The target is a UPF0147 family protein from Candidatus Naiadarchaeales. Its binding site is largely helical, combining a hydrophobic patch with several glutamates, an arginine and a loop asparagine. The binder is a nanobody (VHH) of 113 residues.

Target sequence: MAAKIKVNLINPKVNEIINSLSELIYDQNATQIIRNGALKITNALSNGNGSIEKRKNIALQVLEEMVSDNNLDMRTRTILFSTITLVESLSAE

Starting nanobody: DVQLQASGGGSVQAGGSLRLSCVASQNIFIGYLGGWYRQVPGSQRERVALIGSGDTAYAGSVEGRFTISRDNAKNSIYLQMNNLKPEDSAVYYCRARRSGDYWGQGTQVTVSS

Computed backbone of the complex, before any changes:
């Protein structure tokens, strides 16, 4: 896993989000779909092009796709919904 | 062939409350991601609130003031909006999503100072 993805010194809230998603990445029960989604969100927020608003919207699109899968276990679903709230709170400032 | 009917909008003074309802023509909110979105003319549609099986998420601008809920027996989701502000004025759309993606027709909310 790339250490570059976990370090975003510009926005501490982004680091909090990435840390929450890393729980899913390293969870023995997480599916590959969940791991891939978490990595895509992490990349959008850390390494994406464009404004924070654009990158936030990309992350939210991926999160909405992930939570629309009714086969998620309860813990994963709760983490993803909490993550949506955190990403929604991101601002340009 | 699935239709969502949104209602409950209206005009209200700042600080007031409204409750939006979205009724589906079929029992689809079980197993679907439900949501409310809003749009001001000239802007992109904004996510307001989402509801899954037992989890919810909110836009930061409405957290603590709005509550999304589901009543599967009535094929409905709701949005309770408290402490309304003029910037909450918009057309509010409900949505149900899983393999299909269904939208309601919208209901206007107008909050005046």
């Amino acid at each position: 896993m790339a250490a570059k993805i976990k370090v975003n010194l510009i926005n501490p809230k982004v680091n909090e989000i990435i840390n929450s998603l890393s729980e899913l990445i390293y969870d023995q029960n997480a599916t590959q779909i969940i791991r891939n989604g978490a990595l895509k969100i992490t990349n959008a927020l850390s390494n994406g092009n464009g404004s924070i608003e654009k990158r936030k919207n990309i992350a939210l699109q991926v999160l909405e796709e992930m939570v629309s899968d009714n086969n998620l276990d309860m813990r994963t679903r709760t983490i993803l919904f909490s993550t949506i709230t955190l990403v929604e709170s991101l601002s340009a400032e | 062939d699935v239709q969502l009917q949104a209602s409950g909008g209206g005009s209200v003074q700042a600080g007031g409350s409204l409750r939006l309802s979205c009724v589906a023509s079929q029992n689809i909110f079980i197993g679907y991601l439900g949501g409310w979105y809003r749009q001001v003319p000239g802007s992109q549609r904004e996510r307001v609130a989402l509801i899954g099986s037992g989890d919810t998420a909110y836009a930061g601008s409405v957290e603590g003031r709005f509550t999304i809920s589901r009543d599967n027996a009535k094929n409905s989701i709701y949005l309770q909006m408290n402490n309304l502000k003029p910037e909450d004025s918009a057309v509010y759309y409900c949505r149900a999503r899983r393999s299909g993606d269904y939208w309601g027709q919208g209901t206007q909310v107008t909050v005046s100072s």

All structures and outcomes here are computational predictions, untested by experiment. Numbering is sequential along each chain and follows no antibody scheme.

At the start, binder residues Leu33 in CDR1 and Leu50 and Ala57 in CDR2 cover the target's hydrophobic Val67, Phe81 and Ile84. The binder's Arg47, Arg95 and Arg97 form salt bridges with target Glu64, to which binder Tyr37 adds a hydrogen bond. Each variant mutates the best nanobody so far, the incumbent, and is compared with it.

## Variant 1

Asp55Asn/Arg97Lys is expected to be a stronger binder than the starting design and becomes the incumbent. In CDR2, Asn55 still rests against target Arg77 and Phe81 but lacks the aspartate's hydrogen bond to target Thr78. In CDR3, Lys97 keeps the salt bridge to target Glu65, gives up the one to Glu64 and meets target Ser68. A neutral amide may sit more comfortably than a carboxylate beside an aromatic ring, although neither mutation is tested alone.

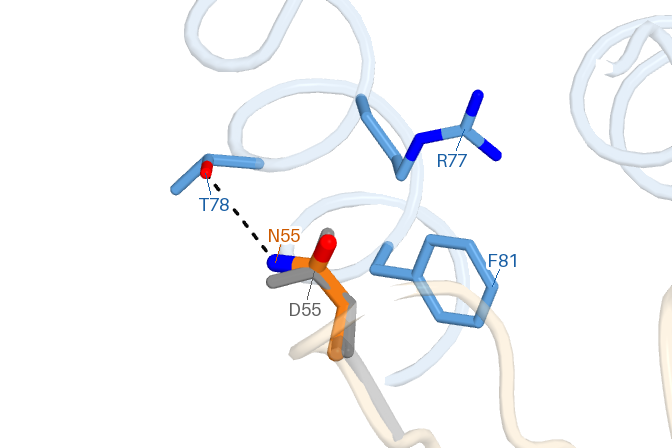
Asp55Asn beside target Arg77, Thr78 and Phe81, with the old side chain in gray, the new one in orange and target residues in blue. Dashes in these pictures mark polar contacts in a single prediction; some don't hold up in repeat predictions, and the text doesn't count them.

## Variant 2

Gly31Ser/Arg98Gly strengthens predicted binding, and both mutations are carried forward. Position 31 only grazes target Asn70, as glycine or as serine. Removing the Arg98 side chain ends its packing against target Asn70 and leaves a faint contact with target Ser68, while binder Lys97 now packs against its salt-bridge partner, target Glu65. Glycine may let CDR3 settle closer, but its effect cannot be separated from that of Ser31.

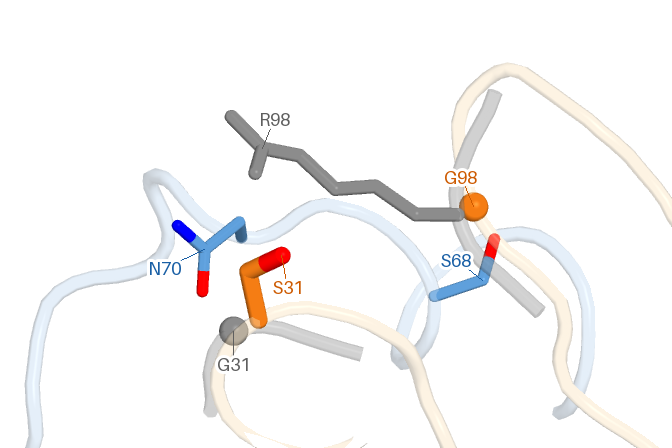
Arg98Gly and Gly31Ser with target Ser68 and Asn70.

## Variant 3

With Leu33Met/Leu50Val, a much weaker binder is expected, so the incumbent stays. Leu33 lies against target Val67 and Ser68 in the incumbent, and Leu50 against target Ile84. The variant cannot be placed reliably on the target, leaving its contacts unknown. Both replacements are hydrophobic, which suggests that side-chain shape matters at one or both positions.

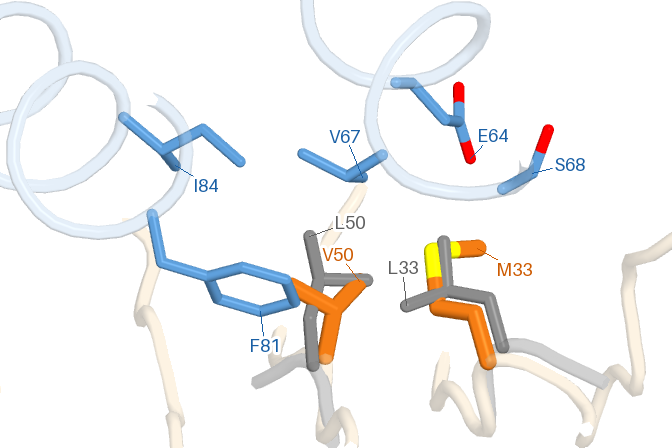
Leu33Met and Leu50Val with target Glu64, Val67, Ser68, Phe81 and Ile84.

## Variant 4

Leu33Tyr/Lys97Tyr is expected to bind far more weakly and is discarded. No dependable binding geometry emerges. Tyrosine cannot reproduce the salt bridge from Lys97 to target Glu65, and its ring may fit poorly where Leu33 meets target Val67 and Ser68. Either could account for the loss.

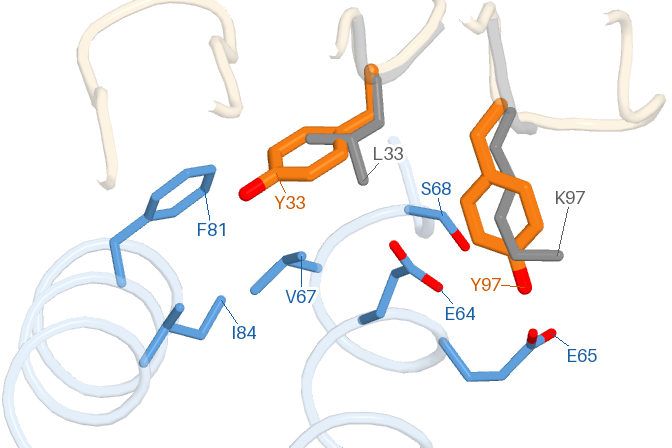
Lys97Tyr and Leu33Tyr, superimposed on the incumbent's pose, near target Glu64, Glu65, Val67, Ser68, Phe81 and Ile84.

## Variant 5

The prediction for Gly52Trp/Tyr58Trp is much weaker binding, and neither mutation is kept. In the incumbent, Gly52 just reaches target Phe81, and Tyr58 skims target Thr85 and Glu88. The variant's position on the target is uncertain. One or both bulky indoles might crowd the interface or distort CDR2, but there are no reliable contacts to confirm this.

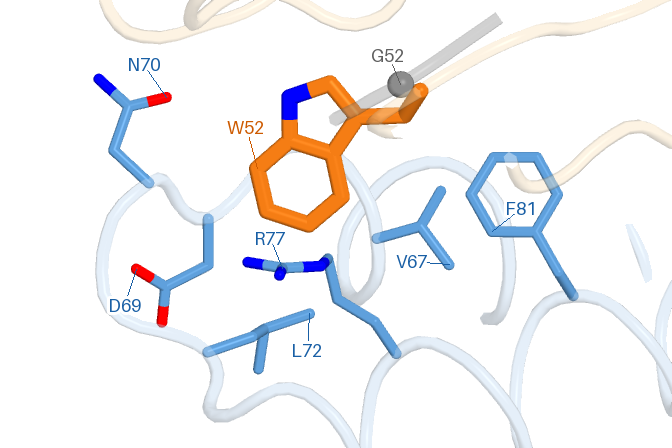
Gly52Trp among target Val67, Asp69, Asn70, Leu72, Arg77 and Phe81.

## Variant 6

Gly34Ser/Lys97Arg is expected to be a much weaker binder, leaving the incumbent in place. Position 34 makes no persistent target contact in either form, and Arg97, like the lysine, pairs with target Glu65 and lies against Ser68. Hydrogen bonds even appear from the binder's Ser31 backbone to target Asn70 and from its Asn55 to target Thr78. The contacts do not explain the result; one possibility is that Ser34 disturbs the nanobody's own packing.

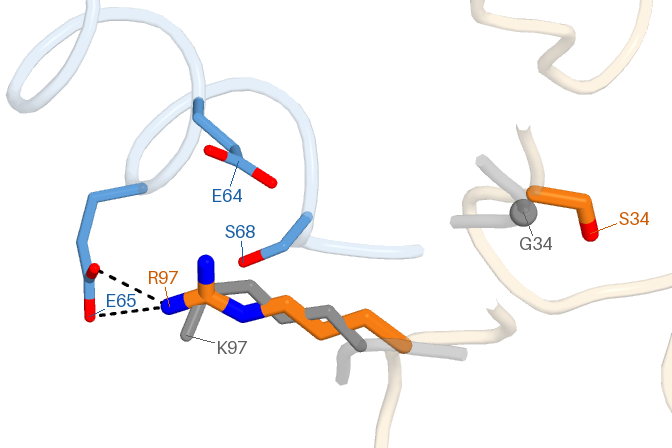
Lys97Arg and Gly34Ser with target Glu64, Glu65 and Ser68.

## Variant 7

Leu50Trp/Ser53Met lowers the expected binding strength and is set aside. Trp50 retains the leucine's contact with target Ile84 and extends to Glu64, while Met53 packs against target Arg77, which the serine hardly reaches. Binder Lys97 shifts its packing from target Glu65 to Glu64. The added contact brings no net benefit, perhaps because a large ring intrudes on the polar network around target Glu64.

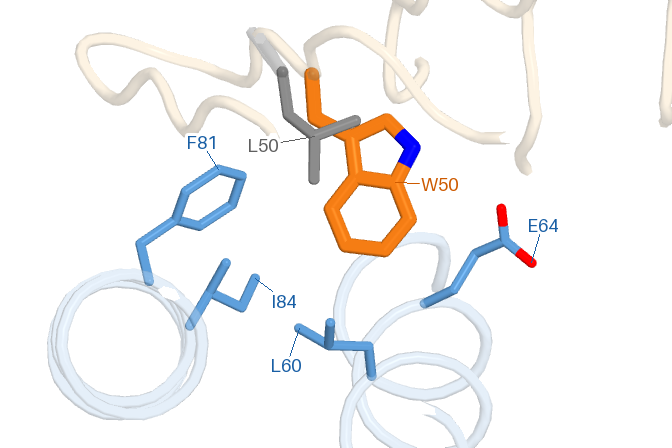
Leu50Trp with target Leu60, Glu64, Phe81 and Ile84.

## Variant 8

The single mutation Ser31Asp is expected to give a weaker binder, so serine remains. Both residues make only marginal contact with target Asn70, offering no direct explanation. An added negative charge may be unfavorable near a site that already carries several carboxylates.

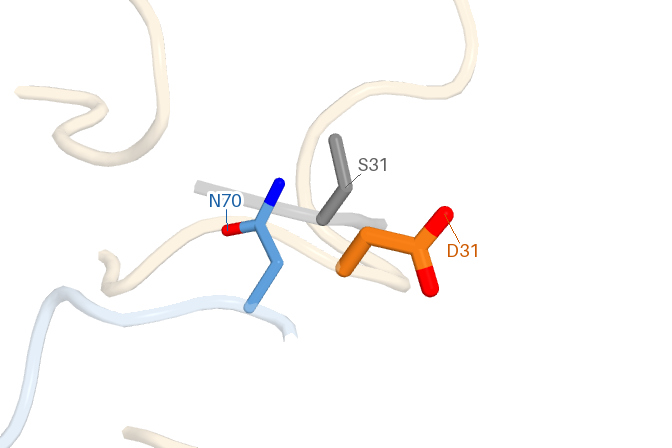
Ser31Asp next to target Asn70.

## Variant 9

For Ser53Trp/Gly98Tyr, predicted binding falls sharply, and the pair is dropped. Where Ser53 only brushes target Arg77, the tryptophan spreads across target Val67, Ser68 and Arg77. Tyr98 lies against target Asn70, replacing the glycine's slight contact with Ser68. As in variant 7, larger side chains add contact without improving the design, possibly because the loops must strain to accommodate them.

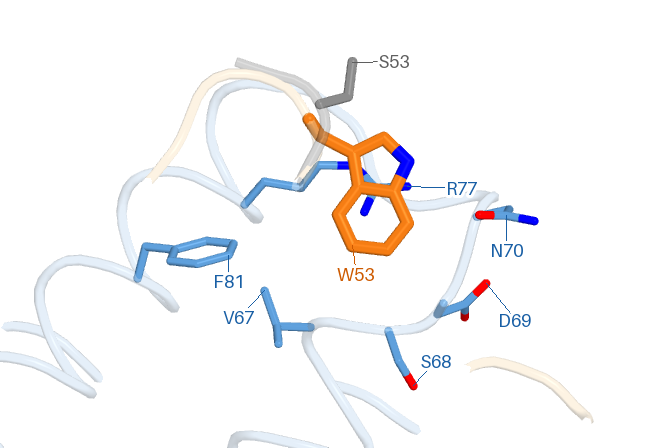
Ser53Trp with target Val67, Ser68, Asp69, Asn70, Arg77 and Phe81.

## Variant 10

Gly52Tyr/Thr56Lys is expected to be a stronger binder and replaces variant 2 as the incumbent. Tyr52 packs against target Arg77 and Phe81, whereas glycine scarcely reaches the latter. Lys56 stays peripheral, adding a glancing contact with target Thr85 to the threonine's with Phe81. Elsewhere in the binder, Leu50 gains contact with target Phe81, the Gly60 backbone hydrogen-bonds to target Glu88, and Lys97 loses its packing against target Glu65. An aromatic ring suits both arginine and phenylalanine as neighbors, though this pair alone cannot assign the gain to Tyr52.

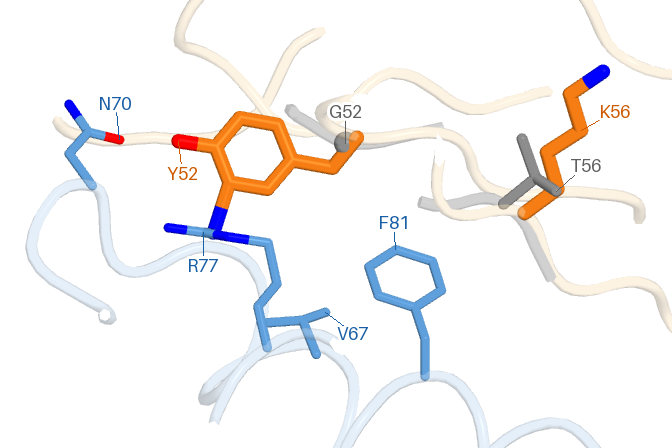
Gly52Tyr and Thr56Lys with target Val67, Asn70, Arg77 and Phe81.

## Variant 11

Tyr52Gly, a reversion that leaves Lys56 in place, is expected to bind more weakly, so tyrosine is retained. Glycine loses the packing against target Arg77 and keeps only a trace of contact with Phe81, and binder Leu50 also disengages from that phenylalanine. This comparison isolates a contribution from Tyr52, which probably acts both directly and by helping to seat Leu50.

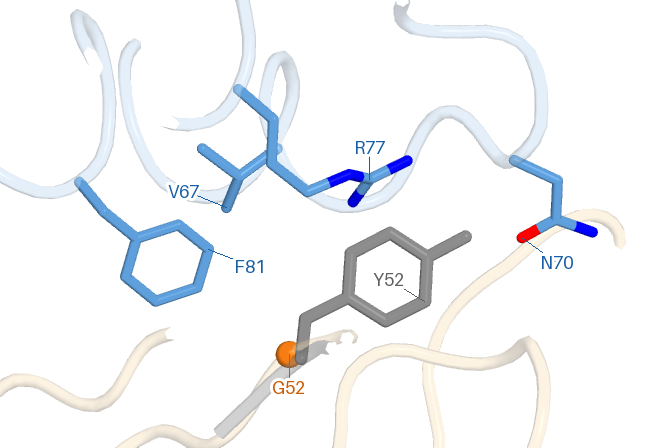
Tyr52Gly with target Val67, Asn70, Arg77 and Phe81.

## Variant 12

Leu50Phe/Tyr58Asn yields what is expected to be a far weaker binder and is not adopted. In the incumbent, Leu50 rests on target Phe81 and Tyr58 lightly touches target Glu88. The modelled complex is too uncertain to show what replaces these contacts. Phenylalanine may be too rigid for the leucine's space, or Tyr58 may be needed to support CDR2.

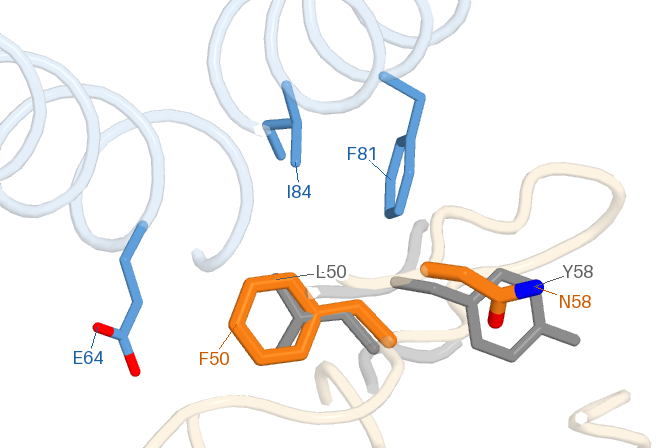
Leu50Phe and Tyr58Asn with target Glu64, Phe81 and Ile84.

## Variant 13

With Leu33Phe/Tyr58Thr, expected binding is much weaker, and the incumbent is unchanged. Leu33 spans target Val67, Ser68 and Phe81, but Phe33 meets target Glu64 and Ser68, exchanging hydrophobic partners for a charged one. Thr58, like the tyrosine, only grazes target Glu88, and the hydrogen bond from the binder's Gly60 backbone to that glutamate disappears. Either loss could contribute.

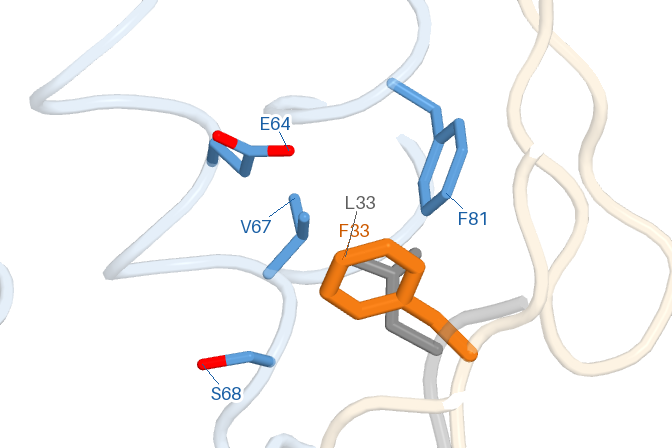
Leu33Phe with target Glu64, Val67, Ser68 and Phe81.

## Variant 14

Gly54Pro is expected to make a stronger binder, and this variant becomes the incumbent. Neither glycine nor proline holds a lasting contact with the target, so the benefit appears indirect. Proline restricts the backbone and may hold CDR2 in a shape that presents the neighboring Tyr52 and Asn55 to the target.

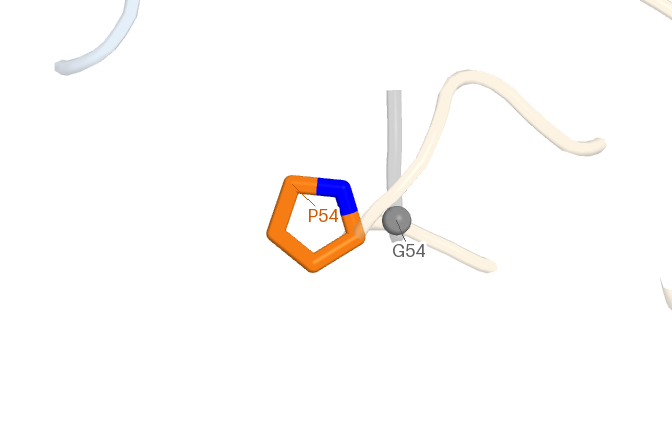
Gly54Pro, with no target residue near enough to be drawn.

## Variant 15

Leu33Phe/Ala57Ser greatly weakens predicted binding and is rejected. Phe33 keeps target Val67 and Ser68 as partners and adds Glu64, but again loses Phe81. Ala57 contacts target Phe81 and Ile84, whereas the more polar serine retains only Ile84. Both mutations thus withdraw packing from the same aromatic ring, a plausible cause of the decline.

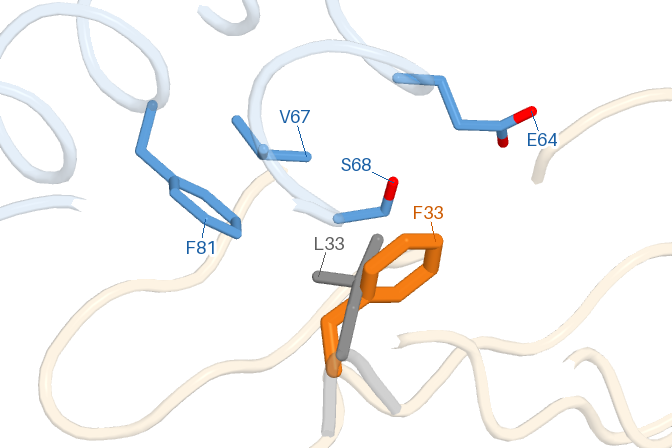
Leu33Phe beside target Glu64, Val67, Ser68 and Phe81.

## Variant 16

Asn55Gly alone is expected to produce a much weaker binder, so asparagine stays. Its packing against target Phe81 dwindles to a slight touch with glycine, and the binder's Gly60 backbone loses its hydrogen bond to target Glu88. The asparagine probably helps to enclose the ring, and glycine may also loosen CDR2.

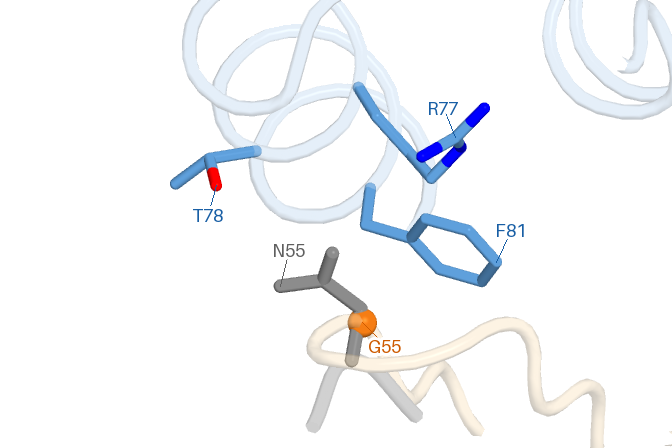
Asn55Gly with target Arg77, Thr78 and Phe81.

## Final design and target preferences

The best design overall is variant 14, expected to be a much stronger binder than the starting nanobody. It carries Gly31Ser/Gly52Tyr/Gly54Pro/Asp55Asn/Thr56Lys/Arg97Lys/Arg98Gly.

Final sequence: DVQLQASGGGSVQAGGSLRLSCVASQNIFISYLGGWYRQVPGSQRERVALIYSPNKAYAGSVEGRFTISRDNAKNSIYLQMNNLKPEDSAVYYCRAKGSGDYWGQGTQVTVSS

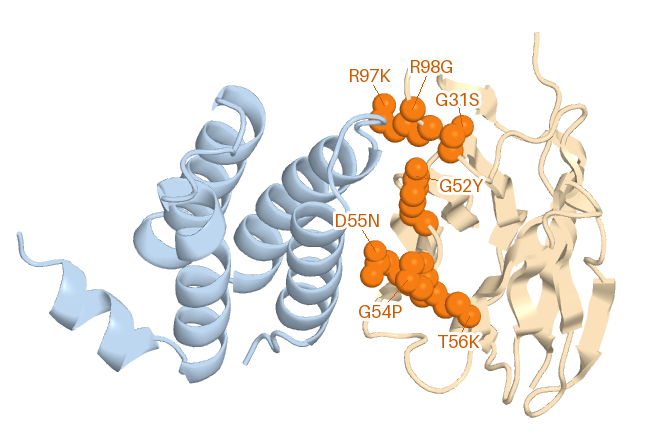
The final complex, with the target in pale blue, the binder in pale orange and side chains that differ from the start as orange spheres.

The predictions favor a close-fitting enclosure of target Phe81 by the binder's Leu33, Leu50, Tyr52, Asn55 and Ala57. Single mutations support an aromatic tyrosine at 52, which also meets target Arg77, and asparagine over glycine at 55, with a rigid proline at 54. Leucines at 33 and 50 and a small nonpolar residue at 57 also appear preferred, although their replacements are tested only in pairs.

Around this core, the favored design answers the target's glutamates with positive charges and hydrogen bonds. Binder Tyr37, Arg47 and Arg95, none of them varied, engage target Glu64, while Lys97 pairs with target Glu65. The binder's backbone anchors the edges, through Gly60 to target Glu88 and through Ser31 and Ser99 to target Asn70.

The predictions disfavor aspartate at binder position 31 and glycine at 52 or 55. With less certainty, because the mutations come paired, they also argue against bulky residues at 33, 50, 53 or 98 and against replacing the binder's Gly34 or Tyr58. Above all, they favor preserving the fit around target Phe81 over simply adding contact.